Edits to an antibody Fv against a Pseudomonas heme-binding protein

The target is a heme-binding protein from Pseudomonas.

Target sequence: MNELLRQQPTITLRLAMQALQAALEKAEEEQVRISLVVVDPSGLPIHSAHMDRAPRPSQDIALNKALTAVGFGIATQGWQARLEKCSEGVRQGLPLQRNMALFGGGAPFLHEGQVIGAIGVSGASEAVDGHCAEAAVERVSTLLGH

Starting Fv (heavy chain H: and light chain L:, each numbered sequentially; target residues carry no prefix): VH: QVQLQESGPGLVKPSETLSLTCTVSGFSEGYPGDHWVRQAPGKGLEWLGVILFFNETAYNTPFTSRLTISVDTSKNQFSLKLSSVTAADTAVYYCARDYLTVMAHWGQGTLVTVSS VL: EIVLTQSPDFQSVTPKEKVTITCRASQSVGDYLHWYQQKPDQSPKLLIKHASTLVSGIPSRFSGSGSGTDFTLTINSLEAEDAATYYCQQVKSSTETFGQGTKLEIK

Predicted complex (target, then binder):
Amino acid sequence: MNELLRQQPTITLRLAMQALQAALEKAEEEQVRISLVVVDPSGLPIHSAHMDRAPRPSQDIALNKALTAVGFGIATQGWQARLEKCSEGVRQGLPLQRNMALFGGGAPFLHEGQVIGAIGVSGASEAVDGHCAEAAVERVSTLLGH
Amino acid sequence: QVQLQESGPGLVKPSETLSLTCTVSGFSEGYPGDHWVRQAPGKGLEWLGVILFFNETAYNTPFTSRLTISVDTSKNQFSLKLSSVTAADTAVYYCARDYLTVMAHWGQGTLVTVSS
Amino acid sequence: EIVLTQSPDFQSVTPKEKVTITCRASQSVGDYLHWYQQKPDQSPKLLIKHASTLVSGIPSRFSGSGSGTDFTLTINSLEAEDAATYYCQQVKSSTETFGQGTKLEIK
């Protein structure tokens, strides 16, 4: 046991590809065009896809959703309601921080309570982006034996 | 697996302070909201308040003058203090944790009776 | 404060029937409305999040719909184990609230 180092389980490219594929399948089912980014726990992009004719702003928004989800360890859906319980300074200031996307479409991947990465999805409504991200989370959970 | 367990006295005298602690066991990364909810015998659920990261709190309006929710991260606990209690405060008190604005994790509940 | 009014307060139902419970909010809550089931002497159990999303592990006979102010929980073929009290909850505002509850009993 080394008190100066910690272990950080991290999603592999192989698992990230499976996660992203699940989100793409959901997007095809919903008949939407999205951008998707999977990041590791440090926010490093591992794998991404940009569907043909997905809105161009979705590329950066998907990344920001992934970074927000991995940073806070919670999905990005529901931030509007959480901000209502914060001080005015936090409510107004947090959305202005670099790489913040405080609306649905981002979700962390968890293993044994640890954040091992996250996915961000953008290009449809918040709800549909969120369903696509949830499909990825379900695929990862299943593949990890949960 | 996150688990929550309420603890504290089951009997409190009128005008005194009701004090409860919720102990969180298991590990999960993230910044949850930690809630207290109560249910008087035979009645519905009543939300009391939440404490968020950075010690941000929100309390239900009738309780703003009497309620304090606090956290002790070193003990993985959060607490409820409700001052100046009356018989109307007799209820089962639940602690709950949200991760996506929904309270997916609940304690088993503890009955607190306010009586002389 | 956002008040949630459920209907009905109580319903005695026959197994296999479709049951509909409504929740009306005094102001718009968007889709920030959740549904819970509570059996006697148990903690509430989350069924539906964000108005219509079924929680993993909850039977597919449960569904939710609505947005804004009018919401519905549907049980599409009641099972005996579904006898319980059901609550809606809004989390939109700084003060969260629950509906008054709907108790279902089996005939």

All structures and effects on binding described here are computational predictions, not measurements.

Step 1, L:V91I in CDR-L3, leaves predicted binding essentially unchanged. Either residue hydrogen-bonds to target K85 through its backbone, so the extra methyl group probably has little to add. The starting Fv remains the template, the best design so far, on which each step is built.

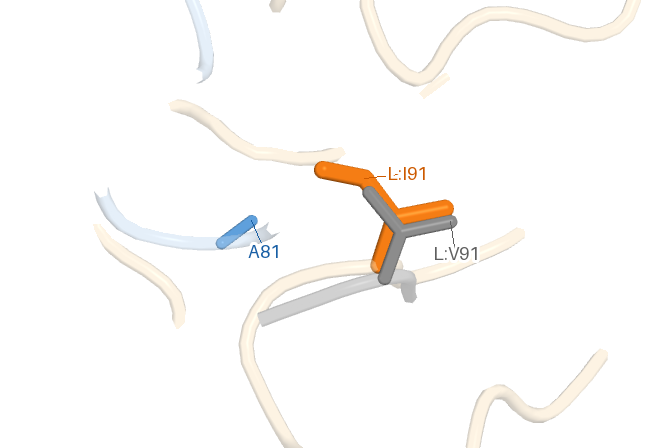
L:V91I beside A81, with the old side chain in gray, the new one in orange and the target in blue. In every panel, a dashed line is a polar contact in that particular model; some don't hold up in repeat predictions, and the text doesn't count them.

Step 2 combines H:S28I, H:Y31F and H:G33K in CDR-H1 with L:Y32R in CDR-L1, and predicted affinity is far lower. In the template, H:Y31 lies against F72, L:Y32 covers G78, Q80 and A81, and H:G33 grazes R82. A lysine so near R82 could bring crowding and charge repulsion, but the variant cannot be placed reliably and no single edit can be blamed.

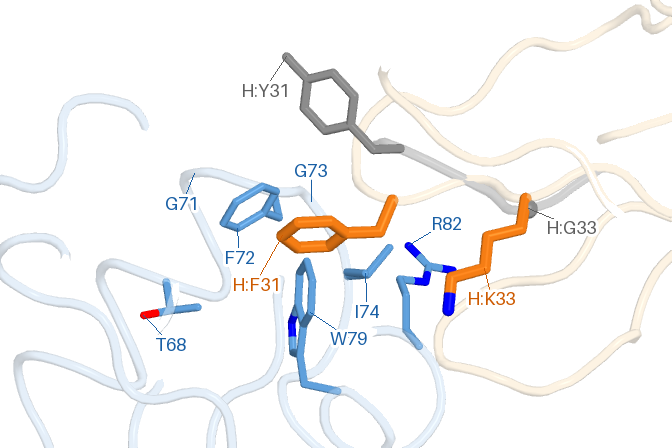
H:Y31F and H:G33K overlaid on the template's pose, with T68, G71, F72, G73, I74, W79 and R82.

In step 3, H:F27Y, H:G30E and H:Y31F in CDR-H1, with L:D31E in CDR-L1, reduce predicted binding. H:27 no longer rests on G113 and Q114, and H:31 loses its backbone hydrogen bond with F72. The unedited H:E29 also releases G113, Q114 and V115, suggesting that the loop as a whole is unsettled.

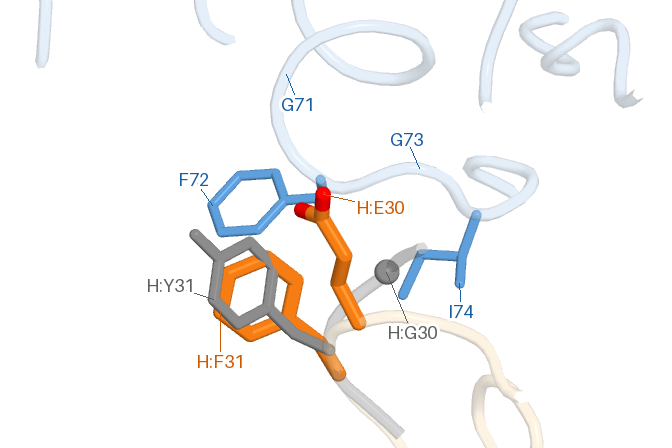
H:Y31F and H:G30E near G71, F72, G73 and I74.

Step 4 introduces H:G30Y, H:V50L and H:Y99L, one in each heavy CDR, plus L:K92E in CDR-L3, and is inferior by the score. H:Y30 gains contact with G73 and I74, and H:L50 with K85, while H:99 loses only a faint contact with I74. These changes do not explain the decline.

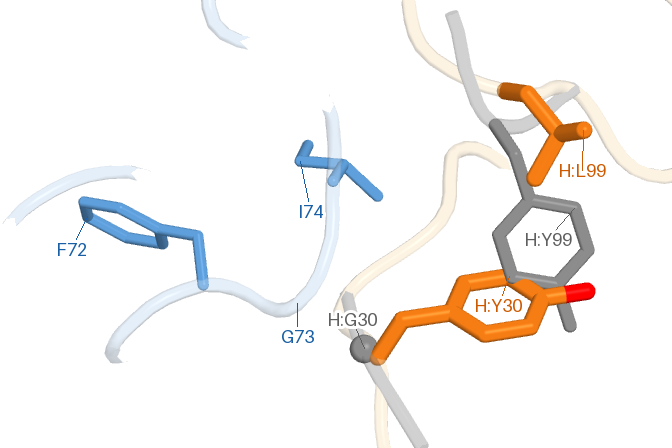
H:G30Y and H:Y99L with F72, G73 and I74.

Step 5 makes H:Y31S in CDR-H1, H:L100W and H:T101S in CDR-H3, and L:H50F in CDR-L2; predicted affinity is higher. H:S31 gives up ring packing on F72 but retains the backbone hydrogen bonds to F72 and R82. H:W100 lies on I74 and A75, as the leucine does. H:S101 trades packing on G78 for a hydrogen bond to its backbone, and L:F50 extends its contact from Q77 to G78. Broad aromatic faces and a small hydroxyl side chain plausibly suit this stretch, where alanine and glycine leave the backbone accessible, although no edit is isolated. All four enter the template.

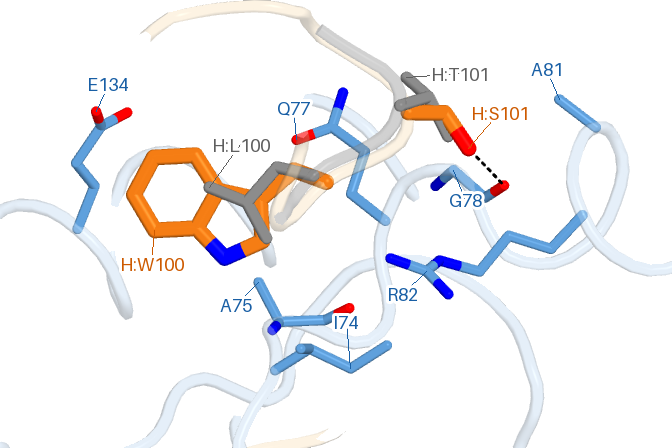
H:L100W and H:T101S among I74, A75, Q77, G78, A81, R82 and E134.

With H:A58D in CDR-H2, step 6 sharply reduces predicted binding. The alanine sits against K85, whereas the aspartate variant has no dependable docking. An acid beside a lysine may look attractive, but K85 already pairs with L:E96, and the site probably cannot accommodate a larger, charged group.

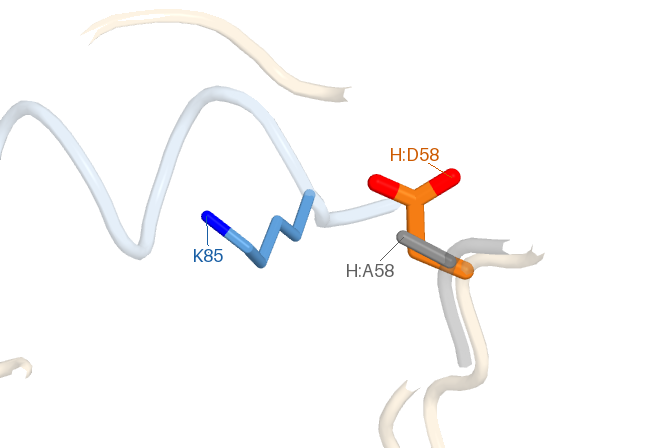
H:A58D beside K85.

Step 7 applies the reversions H:S31Y, H:W100L and L:F50H together with L:T95S in CDR-L3, and predicted affinity is lower. Ring packing on F72 returns, but H:100 loses I74, L:50 loses G78, and a salt bridge from H:E29 to R6 disappears. Since L:95 makes no lasting target contact in either form, H:T101S alone is unlikely to account for the gain in step 5.

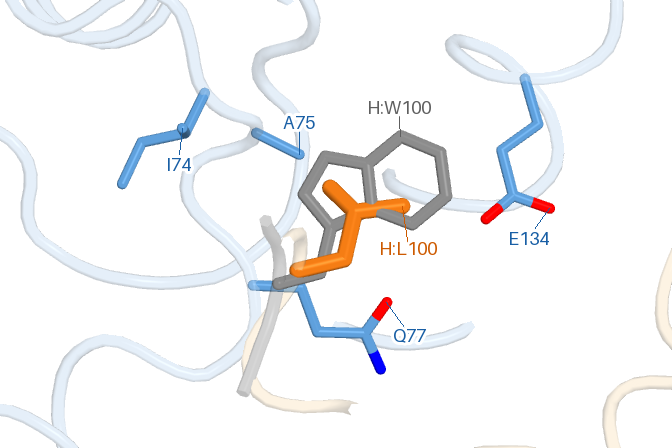
H:W100L with I74, A75, Q77 and E134.

Step 8, H:F27N in CDR-H1, is level with the template by the score and is not adopted. The phenylalanine rests on G113 and Q114, while the asparagine only brushes E112 and G113; L:Y32 also slips off G78. The ring at H:27 thus appears dispensable.

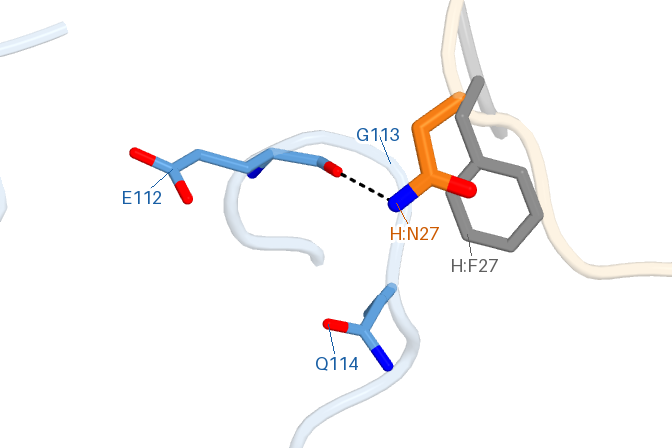
H:F27N near E112, G113 and Q114.

In step 9, H:Y99Q in CDR-H3, L:Y32W in CDR-L1 and L:S94H in CDR-L3 lower predicted affinity. L:W32 covers the same residues as the tyrosine, and L:H94 adds a hydrogen bond to the E84 backbone. However, H:99 loses the packing on I74 that it has in this template, and L:F50 leaves G78. These losses may outweigh the new bond.

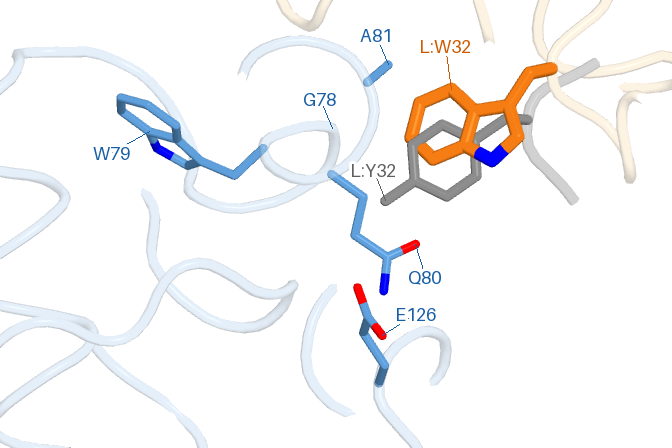
L:Y32W with G78, W79, Q80, A81 and E126.

After L:S94D in CDR-L3, step 10 shows no appreciable change in predicted binding. Both side chains merely skirt E84 and K85, as expected of a peripheral position. The contacts of H:E29 with R6, H:L52 with K85 and L:Y32 with G78 lapse at no evident cost. The template keeps serine.

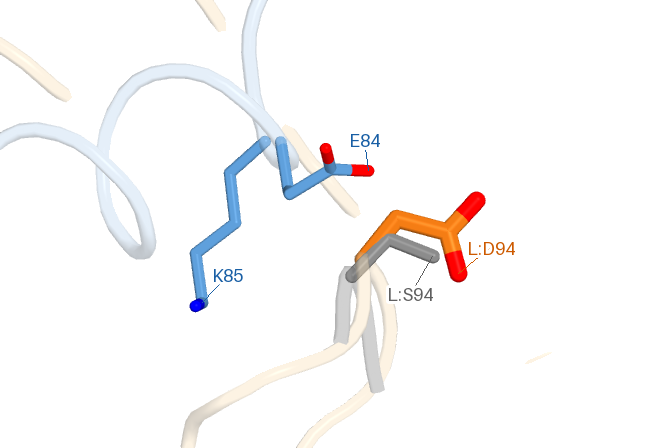
L:S94D beside E84 and K85.

Step 11 joins H:S28L and H:P32W in CDR-H1 to L:Y32K in CDR-L1 and is greatly inferior by the score. H:L28 settles onto G113 and H:W32 remains marginal to R82, but L:K32 makes none of the tyrosine's contacts with G78, Q80 and A81. L:F50 also loses G78, and L:S93 its hydrogen bond to K85. Together with step 2, this suggests that the helix surface prefers a ring to a flexible cation at L:32, though both steps include other edits.

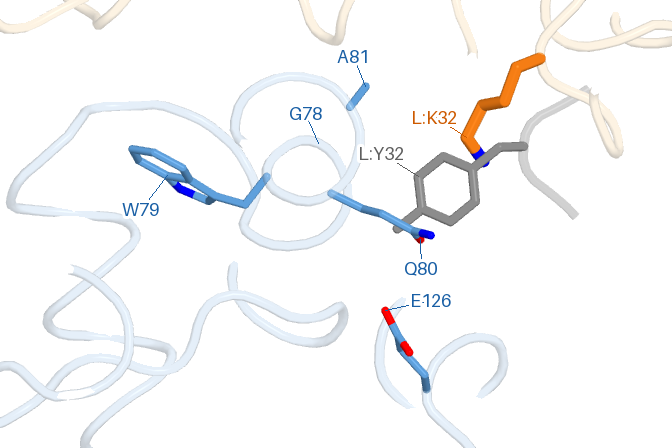
L:Y32K with G78, W79, Q80, A81 and E126.

Step 12, H:S28Q in CDR-H1, improves predicted binding. The serine scarcely reaches L110 and G113, whereas the longer glutamine lies against L110. That extra reach is the likely benefit, and it comes despite loss of the salt bridge between H:E29 and R6. The edit is carried forward.

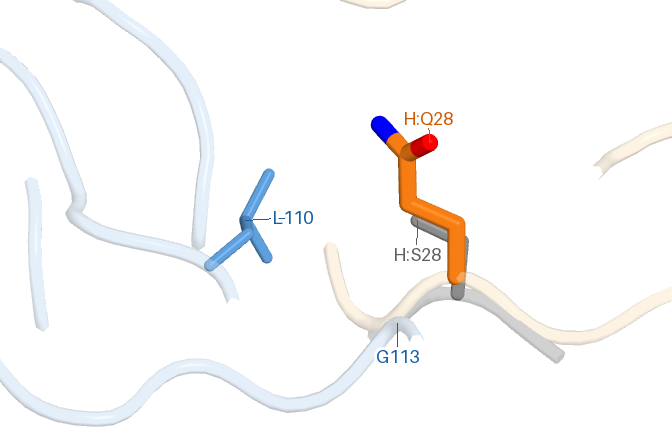
H:S28Q near L110 and G113.

Step 13 brings H:D98E in CDR-H3 together with L:K92L and L:S93G in CDR-L3, and the result is superior by the score. H:E98 maintains the salt bridge to R82 with a longer side chain. L:L92 rests on Q80, where the lysine only grazes A81 and E84, and L:G93 preserves the backbone hydrogen bond to K85. Elsewhere, H:P32 gains I74 and H:F53 gains R82 and V90, while H:Q28 leaves L110 and H:S31 loses its side-chain bond to F72 and backbone bond to R82. The interface seems to resettle with more nonpolar contact, which cannot be credited to any one edit. All three join the template.

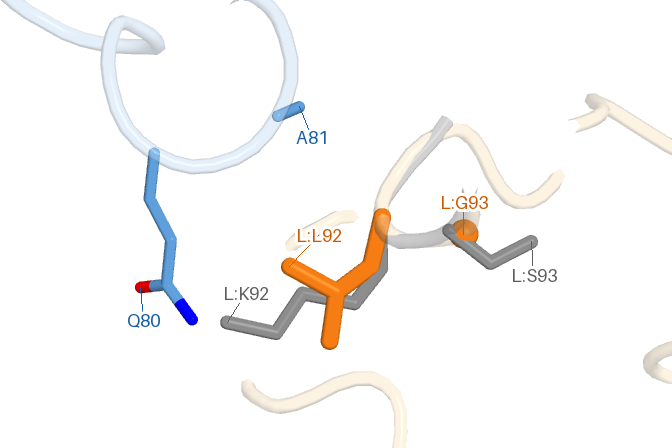
L:S93G and L:K92L beside Q80 and A81.

In step 14, H:S101R in CDR-H3 makes predicted affinity much lower. In this template the serine hydrogen-bonds to R82 and the Q77 backbone; with arginine, no reliable complex emerges. A long cation here probably lacks room and is repelled by R82.

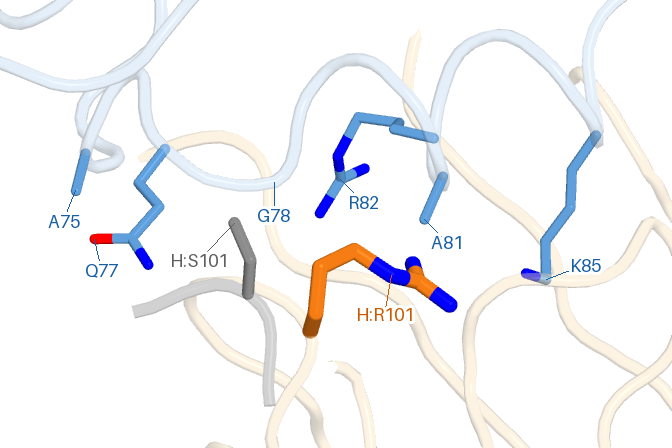
H:S101R among A75, Q77, G78, A81, R82 and K85.

Step 15 comprises H:T57D and H:A58Q in CDR-H2, H:S101Y in CDR-H3 and L:F50Y in CDR-L2, and predicted binding is greatly reduced. The variant's placement is too uncertain to assign contacts. It enlarges both H:A58, against K85, and H:S101, between Q77 and R82, so crowding is a reasonable inference in light of steps 6 and 14.

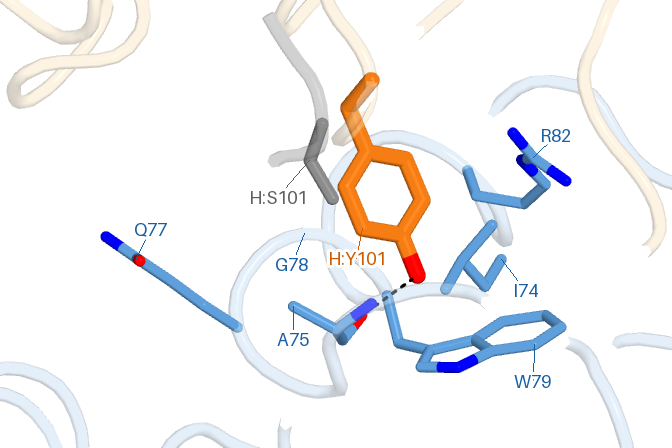
H:S101Y with I74, A75, Q77, G78, W79 and R82.

Step 16, H:W100K in CDR-H3, is far inferior by the score. The tryptophan now spans A75, Q77, A107, E134 and V137 and hydrogen-bonds to Q77. Lysine only brushes E134 and V137, forming no salt bridge. Also lost are H:P32 packing on I74, the salt bridge from framework L:K49 to E134, and the hydrogen bond from L:T53 to H131. The indole appears to be an anchor that holds neighboring contacts in place.

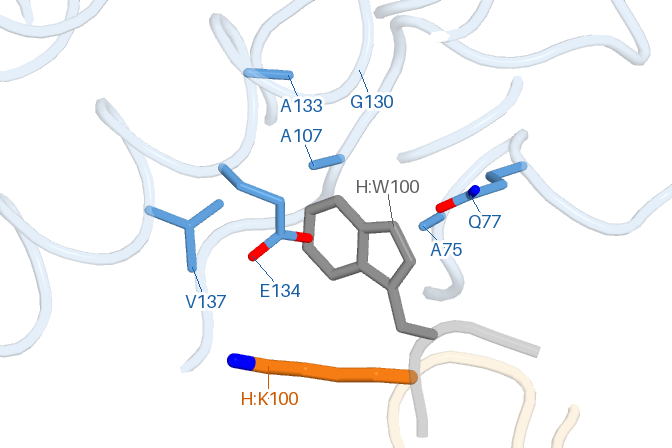
H:W100K among A75, Q77, A107, G130, A133, E134 and V137.

Step 17 combines H:G30E in CDR-H1 and H:S101E in CDR-H3 with L:V91I and L:E96N in CDR-L3, giving much lower predicted affinity. H:E101 engages A75 in place of Q77 and R82, and L:N96 offers K85 only a hydrogen bond instead of packing and a salt bridge. H:E30 finds no steady partner, and its loop loses contacts with F72, G113 and V115, despite gains elsewhere such as H:F54 on F72. L:V91I, neutral in step 1 and still bonded to K85, is the least likely cause.

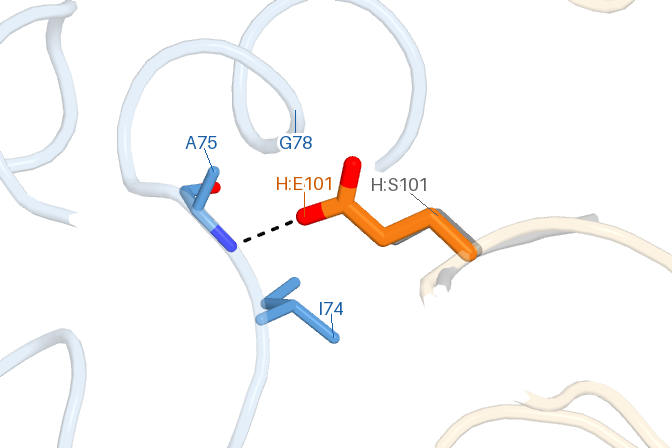
H:S101E with I74, A75 and G78, the template overlaid on the variant's pose.

The best design overall is the template from step 13, with predicted affinity far higher than at the start. It carries H:S28Q, H:Y31S, H:D98E, H:L100W, H:T101S, L:H50F, L:K92L and L:S93G.

Final Fv: VH: QVQLQESGPGLVKPSETLSLTCTVSGFQEGSPGDHWVRQAPGKGLEWLGVILFFNETAYNTPFTSRLTISVDTSKNQFSLKLSSVTAADTAVYYCAREYWSVMAHWGQGTLVTVSS VL: EIVLTQSPDFQSVTPKEKVTITCRASQSVGDYLHWYQQKPDQSPKLLIKFASTLVSGIPSRFSGSGSGTDFTLTINSLEAEDAATYYCQQVLGSTETFGQGTKLEIK

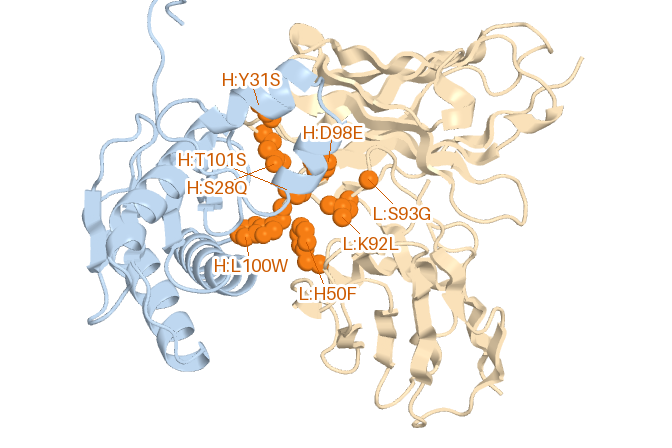
The final complex, with the target in pale blue, the binder in pale orange and side chains that differ from the start as orange spheres.

The predictions favor a binder that pairs the target's R82 and K85 with acids, at H:98 and L:96 respectively, and surrounds those pairs with aromatic packing. Tryptophan at H:100, spanning A75, Q77, A107, E134 and V137, is the best-supported anchor. Phenylalanine at L:50, tyrosine at L:32 and leucine at L:92 cover the surface from Q77 to A81, though each is varied only alongside other edits. The unedited H:F53 occupies a hydrophobic patch that includes F72, W79, V90 and L94. Small side chains are preferred at H:101, where serine bonds to Q77 and R82, and at H:58, where alanine meets K85. CDR-H1 supplies backbone hydrogen bonds from H:29 to G113 and from H:31 to F72, and glutamine is favored over serine at H:28.

The predictions tolerate asparagine at H:27, isoleucine at L:91 and aspartate at L:94. They argue against bulky or charged residues at H:58 and H:101 and against lysine at H:100. With less certainty, because the edits come in groups, they also disfavor cations at L:32, replacement of the glycines at H:30 and H:33, and loss of the acid at L:96.